The binder covers a mostly helical face of the target, edged by loops and a strand surface, where greasy and aromatic side chains sit among several positive charges. The target is the HTH hxlR-type domain-containing protein from Lactobacillaceae, a family of winged-helix DNA-binding regulators.

Target sequence: MIENKKALSETNVITALSTLKGKWIIPILIQICAGNIHFGTLLRSVPNINPRSLAHSLKFLENEGVLQKEDCHTIPPKFAYHLTPKGNALKPILHALDDWTNDYH

Helices supply Phe39, Leu43, Arg44, Pro51, Arg52, Ala55, His56 and Lys59 to this face; strands add Lys69 and Phe79, and loops add Ile49, Asn50, Pro76 and Pro77. The structures and the changes in binding given here are all a computer model's predictions; none was observed in an experiment.

The binder is a nanobody, numbered sequentially along the chain shown.

Starting binder: QVQLVESGGGLVQAGGSLRLSCAASRSLSSSIILGWYRQAPGKQRELVADITGSGRTSYADSVKGRFTIARDNAKNTAYLQMNSLKPEDTAVYYCNAFDENIAEEILWGQGTQVTVSS

Predicted starting complex, target first:
């Protein structure tokens, strides 16, 4: 198996940052990783977010392919939000950003 | 079909008060967040206030301290008490229902006009 180092793509890095730059995006992702996967628990766990901002941010993350909305198959209907494989790949990236800030702060 | 009907709009002088009502045609589950939006001519619709089934409220900064949202679940009605009205509050006010279990807006009212004269 050969590991290839790619040259950085300016476009790709800017696109990734654009996905993450929204005021609520990182707070929401942190809470989903902590197990707060329902709209109601997210609303309570993300400080100062209102329902419309939460809904907009969740729809954005779904459209970006970072989250998927899962039917819990309950009566009445209830949905959960799970990280996709693309979303799970963000975890080590967020940890690296956290480490970089901590190491060079 | 569930419908939302707004009432209570009208013309009022600056500094005055109005109370808007938003009545649902049948019972709403506790997962429904009721809210008020407004849209002034040539501007985008903006959130004014909302209230969850459990009674949690939120307000736009521009109305905080002047407007109060309340909810009577027995009557399936949300109220927006608007005090200290200003000309910039002039808009069509819309009621909205959002289901937090599915994270979707499920109903909009037809709107009621509020006009605040200087």

The model finds no settled placement for this starting binder on the target, so its contacts cannot be read with confidence. It serves as the first running best.

The first step combines Glu100Met/Ala103Leu, both in CDR3 of the binder. Neither original residue has a dependable contact to lose. The pair is predicted to diminish binding, and the running best stays as it is. The new Met100 and Leu103 have no reliable placement either, so the contacts offer no explanation.

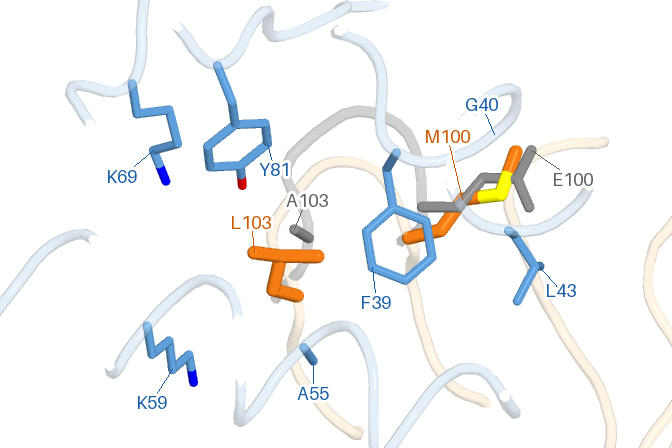
Close-up of Glu100Met/Ala103Leu, with old side chains in gray, new ones in orange and target residues, including Phe39, Ala55 and Lys59, in blue. Only one of the repeated predictions is pictured each time, with dashes for its possible hydrogen bonds; the discussion ignores those that don't recur across predictions.

The next step pairs Asp50Val in CDR2 with Phe98Trp in CDR3. One mutation removes a negative charge, and the other enlarges an aromatic ring system; the contacts of both old residues are still unresolved. Predicted binding diminishes again, and neither mutation is kept. With Val50 and Trp98 also lacking a settled pose, the cause remains open.

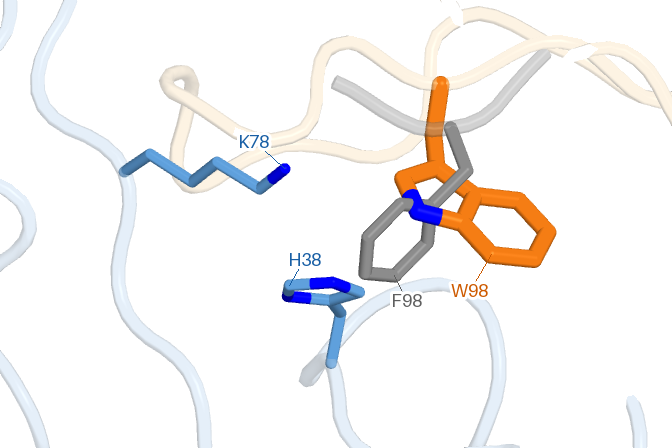
Close-up of Phe98Trp near target residues His38 and Lys78.

Glu100Arg/Ile102Glu then changes two CDR3 positions, turning a negative side chain positive and a greasy one negative. The old residues have no trustworthy contacts. This pair is predicted to boost binding, and both mutations enter the running best. The model now places Arg100 against target Phe39, while Glu102 forms a salt bridge with target Lys59. The opposite charges of Glu102 and Lys59 probably help, although the pair does not show how much each mutation contributes.

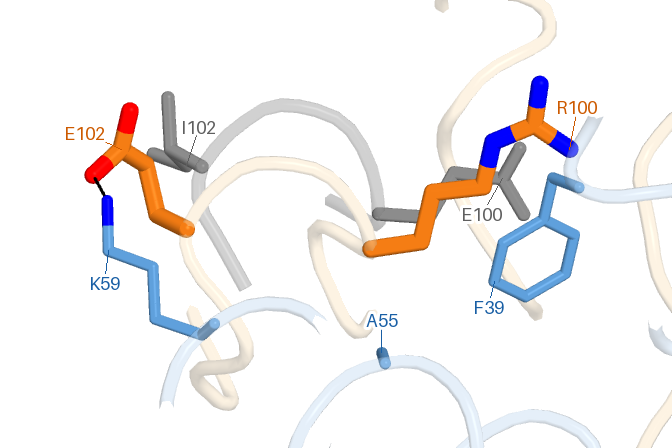
Close-up of Glu100Arg/Ile102Glu near target residues Phe39, Ala55 and Lys59.

With a pose to read, CDR2 comes under test through Asp50Gln/Ser58Asn. In the running best, Asp50 rests on target Pro51 and forms a salt bridge with target Arg52, while Ser58 lies against target Asn50. The double mutation is predicted to diminish binding strongly and is dropped. Neither new residue has a dependable placement. Loss of the negative charge facing Arg52 is a likely factor, but the effect of Ser58Asn cannot be separated from it.

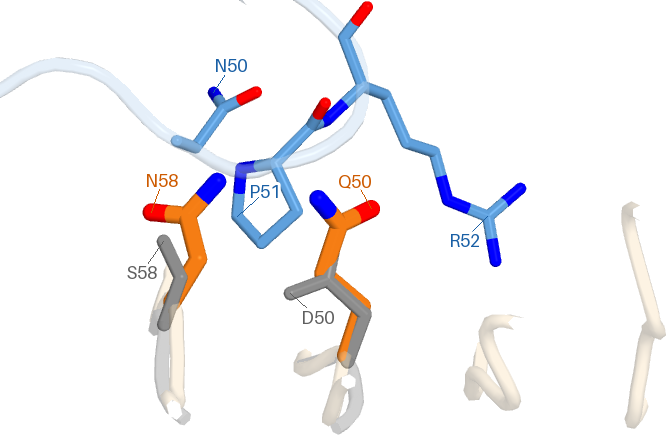
Close-up of Asp50Gln/Ser58Asn near target residues Asn50, Pro51 and Arg52.

Ile33Thr/Gly35Thr moves to CDR1. Ile33 packs against target Pro51, and Gly35 has only a marginal contact with target Arg52. A large drop in binding is predicted, so the running best is unchanged. The contacts of both threonines are unresolved. Replacing greasy Ile33 with a smaller, more polar residue may weaken the match to proline, though the added bulk at position 35 could matter as well.

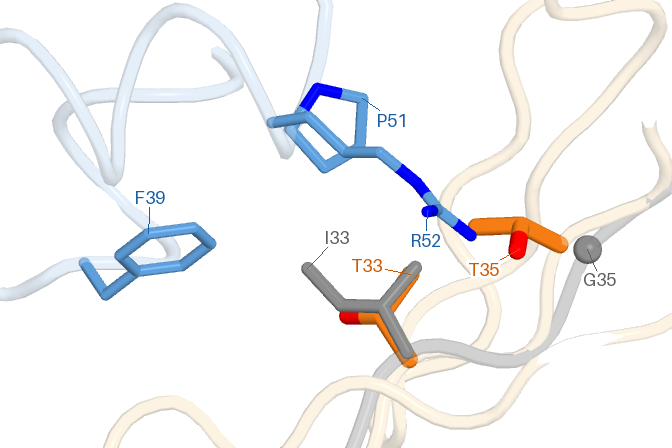
Close-up of Ile33Thr/Gly35Thr near target residues Phe39, Pro51 and Arg52.

Ser30Arg/Asp50Thr joins a CDR1 mutation to one in CDR2. Ser30 sits against target Pro76; Asp50 makes the same contacts as before, with Pro51 and the oppositely charged Arg52. The model predicts that this pair diminishes binding strongly, and it is not carried forward. Neither Arg30 nor Thr50 can be placed reliably. Threonine cannot supply the charge that Asp50 offers Arg52, which may account for part of the loss.

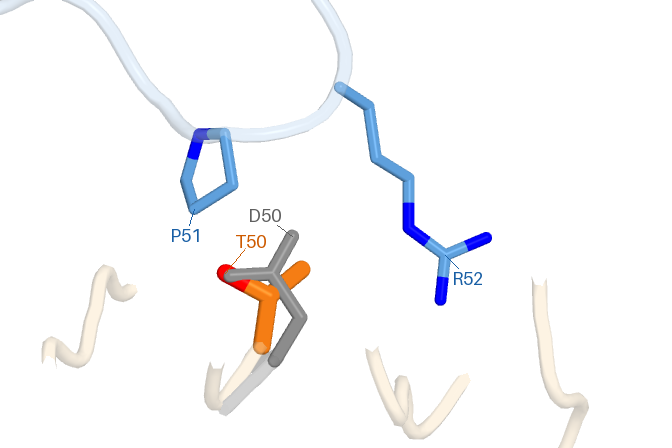
Close-up of Asp50Thr near target residues Pro51 and Arg52.

In CDR3, Phe98Asp/Ala103Met alters two residues that share a patch of the target. Phe98 covers Arg52, Ala55 and His56, and Ala103 packs on Ala55, His56 and Lys59. Binding is predicted to be greatly diminished, and both original residues stay. The new side chains have no settled contacts. Trading a large aromatic ring for a small charged group probably costs packing, but the longer side chain at position 103 may also contribute.

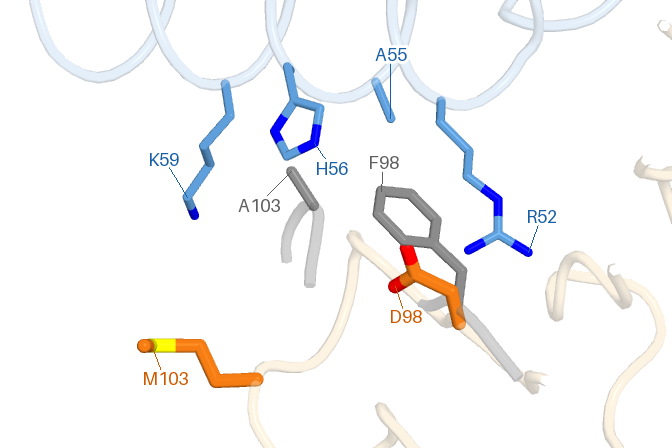
Close-up of Phe98Asp/Ala103Met near target residues Arg52, Ala55, His56 and Lys59.

Leu34Ser/Ser58Gly trims one side chain in CDR1 and another in CDR2. Leu34 only grazes target Arg52, whereas Ser58 packs against target Asn50. Together, the mutations are predicted to diminish binding by a large margin, and the running best holds. Neither replacement has a confident position. Both remove side-chain bulk, a possible reason for the loss, but the step does not reveal which matters more.

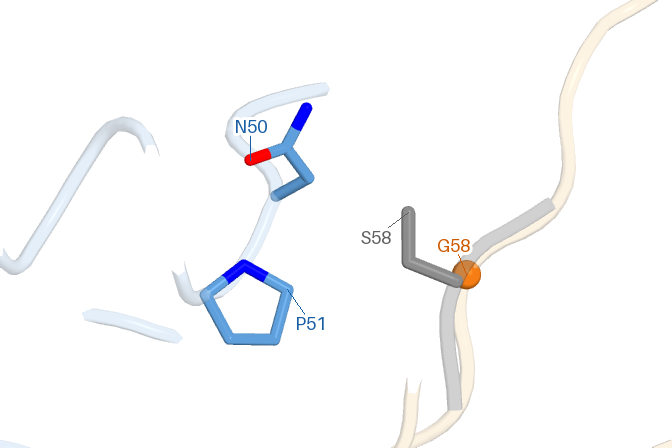
Close-up of Ser58Gly near target residues Asn50 and Pro51.

Asn101Asp/Ala103Gly returns to CDR3. The backbone of Asn101 hydrogen-bonds to target Lys69, and the residue also packs on target Phe79; Ala103 still lies against Ala55, His56 and Lys59. A strong loss of binding is predicted, and the pair is set aside. The new contacts are unresolved. Glycine removes the small side chain at position 103, which may hurt packing, but this result alone cannot say whether Asp101 helps or harms.

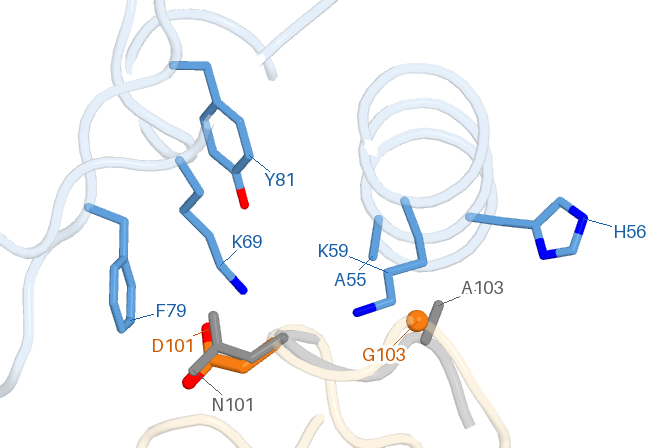
Close-up of Asn101Asp/Ala103Gly near target residues including Ala55, His56, Lys69 and Phe79.

Ile33Tyr/Ser58Tyr puts a large aromatic residue in both CDR1 and CDR2. The old Ile33 packs on target Pro51, and Ser58 on target Asn50. The outcome is a strongly diminished predicted affinity, so neither tyrosine is retained. The model gives no dependable pose for them. Added size is a plausible problem at one or both sites, but the mutations are not tested separately.

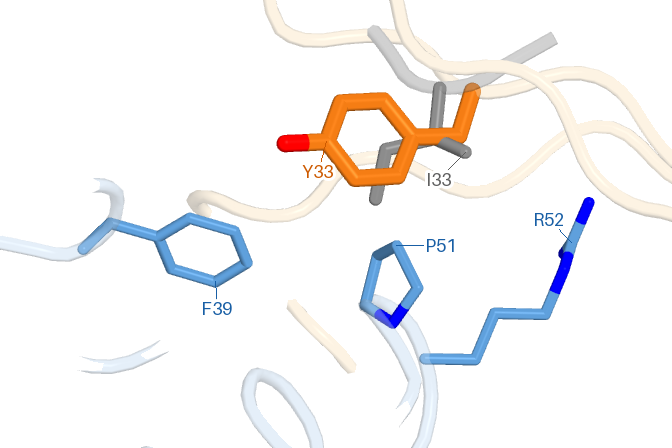
Close-up of Ile33Tyr near target residues Phe39, Pro51 and Arg52.

Ser58Asn/Arg100His revisits the CDR2 serine, which touches target Asn50, and changes the CDR3 arginine that packs on target Phe39. This combination, too, is predicted to diminish binding strongly; Ser58 and Arg100 remain. Neither Asn58 nor His100 settles into a confident contact. Histidine is shorter than arginine and may reach Phe39 less well, though Ser58Asn could be responsible instead.

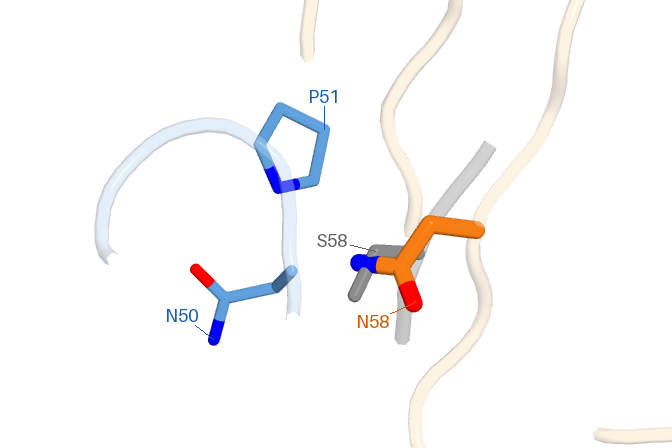
Close-up of Ser58Asn near target residues Asn50 and Pro51.

Asp50Glu is a single mutation in CDR2. It keeps the negative charge but lengthens the side chain that packs on target Pro51 and pairs with target Arg52. Even so, the model predicts a large decrease in binding, and Asp50 is kept. Glu50 has no reliable placement. Because charge is preserved, the extra length is the likely difficulty.

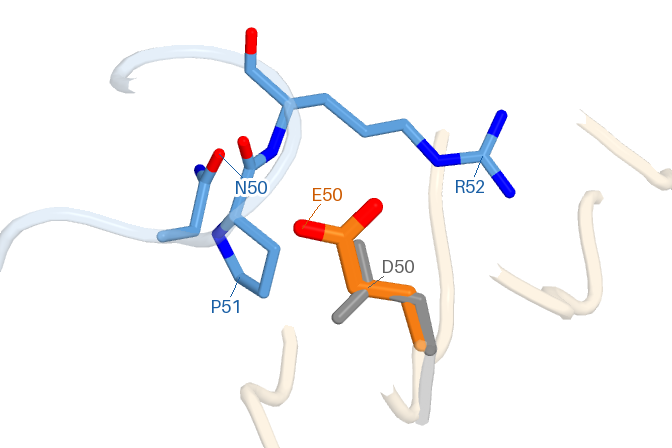
Close-up of Asp50Glu near target residues Asn50, Pro51 and Arg52.

Arg56Phe, also alone and also in CDR2, swaps a long positive side chain for an aromatic one. Arg56 packs on target Leu43 and on Arg44, which carries the same charge. The mutation is predicted to boost binding strongly, and Phe56 joins the running best. It keeps the packing on Leu43 and gains Pro51, although Asn101 elsewhere loses its firm packing on Phe79. A greasy aromatic side chain probably suits Leu43 and Pro51 better than a charged one.

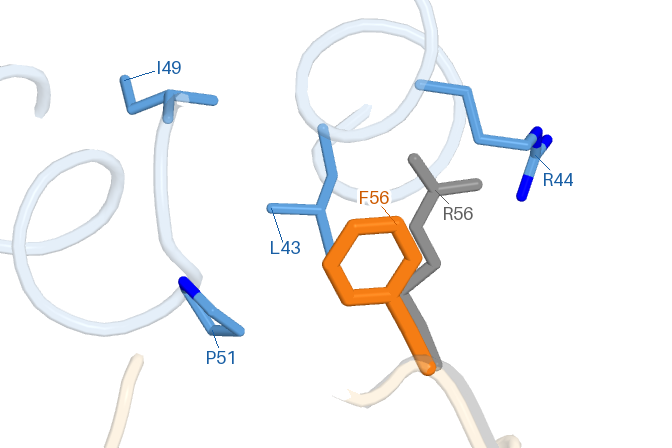
Close-up of Arg56Phe near target residues Leu43, Arg44, Ile49 and Pro51.

Glu102Asp shortens the CDR3 side chain that forms a salt bridge with target Lys59. This single mutation is predicted to diminish binding, and Glu102 stays. Asp102 has just a slight contact with Lys59. The charge is unchanged, so the shorter reach probably explains the weaker interaction.

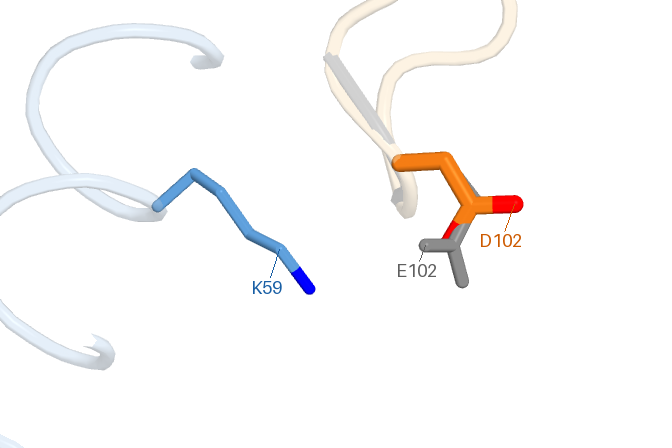
Close-up of Glu102Asp near target residue Lys59.

Leu34Phe/Ala103Gly enlarges a CDR1 residue that skims target Arg52 and removes the CDR3 methyl group that packs on target Ala55, His56 and Lys59. Predicted binding falls sharply, and the pair is rejected. Phe34 still only skims Arg52. The backbone of Gly103 hydrogen-bonds to His56, but the former packing is gone. That loss is a reasonable explanation, with some doubt left by the change at position 34.

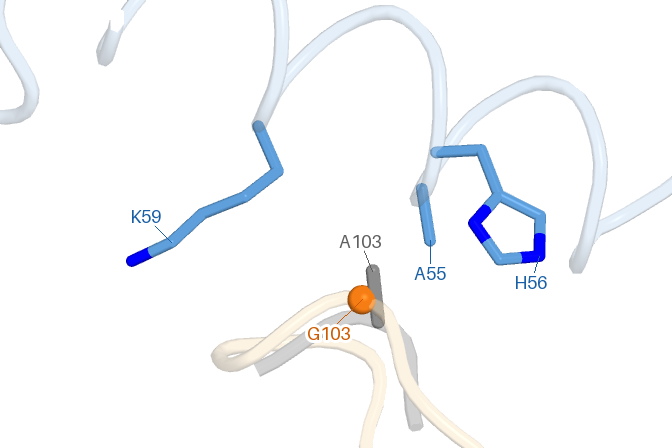
Close-up of Ala103Gly near target residues Ala55, His56 and Lys59.

Ser58Pro/Asn96Gln alters CDR2 and the start of CDR3. Ser58 packs on target Asn50, while Asn96 hydrogen-bonds to target Arg52. The two mutations together are predicted to diminish binding strongly and go no further. Neither new residue has a settled contact. Glutamine retains the polar character of asparagine but is longer, which may disturb the fit; the proline could be equally to blame.

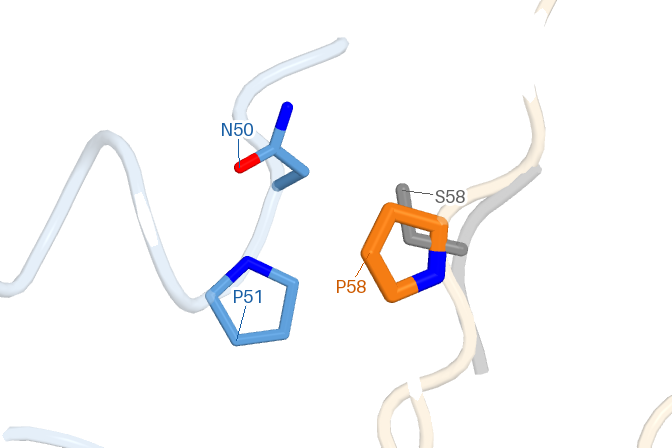
Close-up of Ser58Pro near target residues Asn50 and Pro51.

Asp50Gln/Ala103Trp again takes the charge from the residue that packs on target Pro51 and bridges to Arg52. It also puts a very large aromatic side chain where Ala103 packs on Ala55, His56 and Lys59. The model foresees a large loss of binding, leaving the running best intact. Both new residues lack dependable poses. Lost charge and excess bulk are both plausible causes, and the step cannot divide the effect between them.

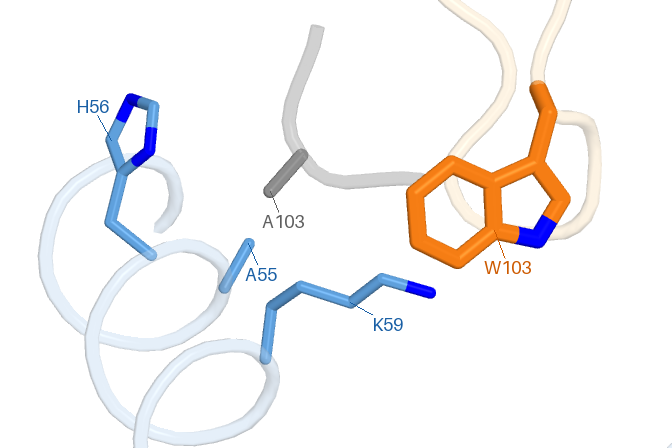
Close-up of Ala103Trp near target residues Ala55, His56 and Lys59.

Ser54Asp/Asn101Asp adds a negative charge in CDR2 and another in CDR3. Ser54 has no steady contact with the target, and Asn101 has only faint ones with Lys59, Lys69 and Phe79. Binding is predicted to be boosted, and both mutations are carried forward. Asp54 lightly touches target Arg44, while Asp101 packs on Phe79 and its backbone hydrogen-bonds to Lys69. Negative charge near these basic residues may help, but the two contributions remain unseparated.

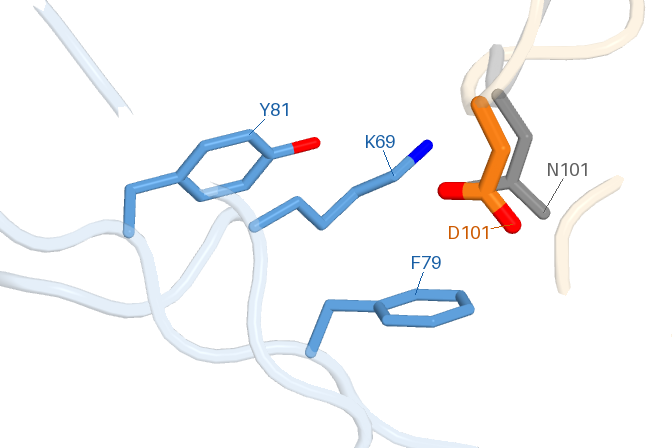
Close-up of Asn101Asp near target residues Lys69, Phe79 and Tyr81.

This last running best is the overall best design. It carries Ser54Asp, Arg56Phe, Glu100Arg, Asn101Asp and Ile102Glu, and its predicted binding is far stronger than that of the starting binder. The model is only moderately confident in the interface.

Final binder: QVQLVESGGGLVQAGGSLRLSCAASRSLSSSIILGWYRQAPGKQRELVADITGDGFTSYADSVKGRFTIARDNAKNTAYLQMNSLKPEDTAVYYCNAFDRDEAEEILWGQGTQVTVSS

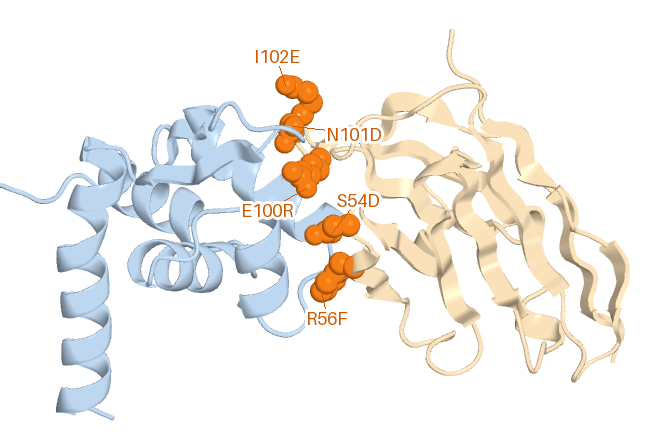
The whole final complex, with the target in pale blue, the binder in pale orange and the side chains that differ from the start as orange spheres.

The predictions favor a binder that meets this target with well-placed negative charge and compact greasy packing. Position 50 wants aspartate: removing its charge accompanies losses in every pair tried, and glutamate fails on its own, so both charge and length seem to matter beside Arg52. Position 102 favors glutamate, long enough to reach Lys59; aspartate is predicted to be weaker. Position 56 favors phenylalanine over arginine, against Leu43 and Pro51.

Other lessons are less certain because the mutations came in pairs. Phe98 appears to suit the patch formed by Arg52, Ala55 and His56, and Ile33 the surface of Pro51. Ala103 is best left small but not reduced to glycine, and Ser58 is best left as serine beside Asn50. Arg100 against Phe39 and Asn96 beside Arg52 also look worth keeping. Aspartate at position 101 accompanies a loss when paired with Ala103Gly but a gain alongside Ser54Asp after Phe56 is in place, so its value may depend on context. The main things to avoid are losing the charge facing Arg52, changing the length of a working acidic side chain, and forcing bulk into the tight spots around Ala103.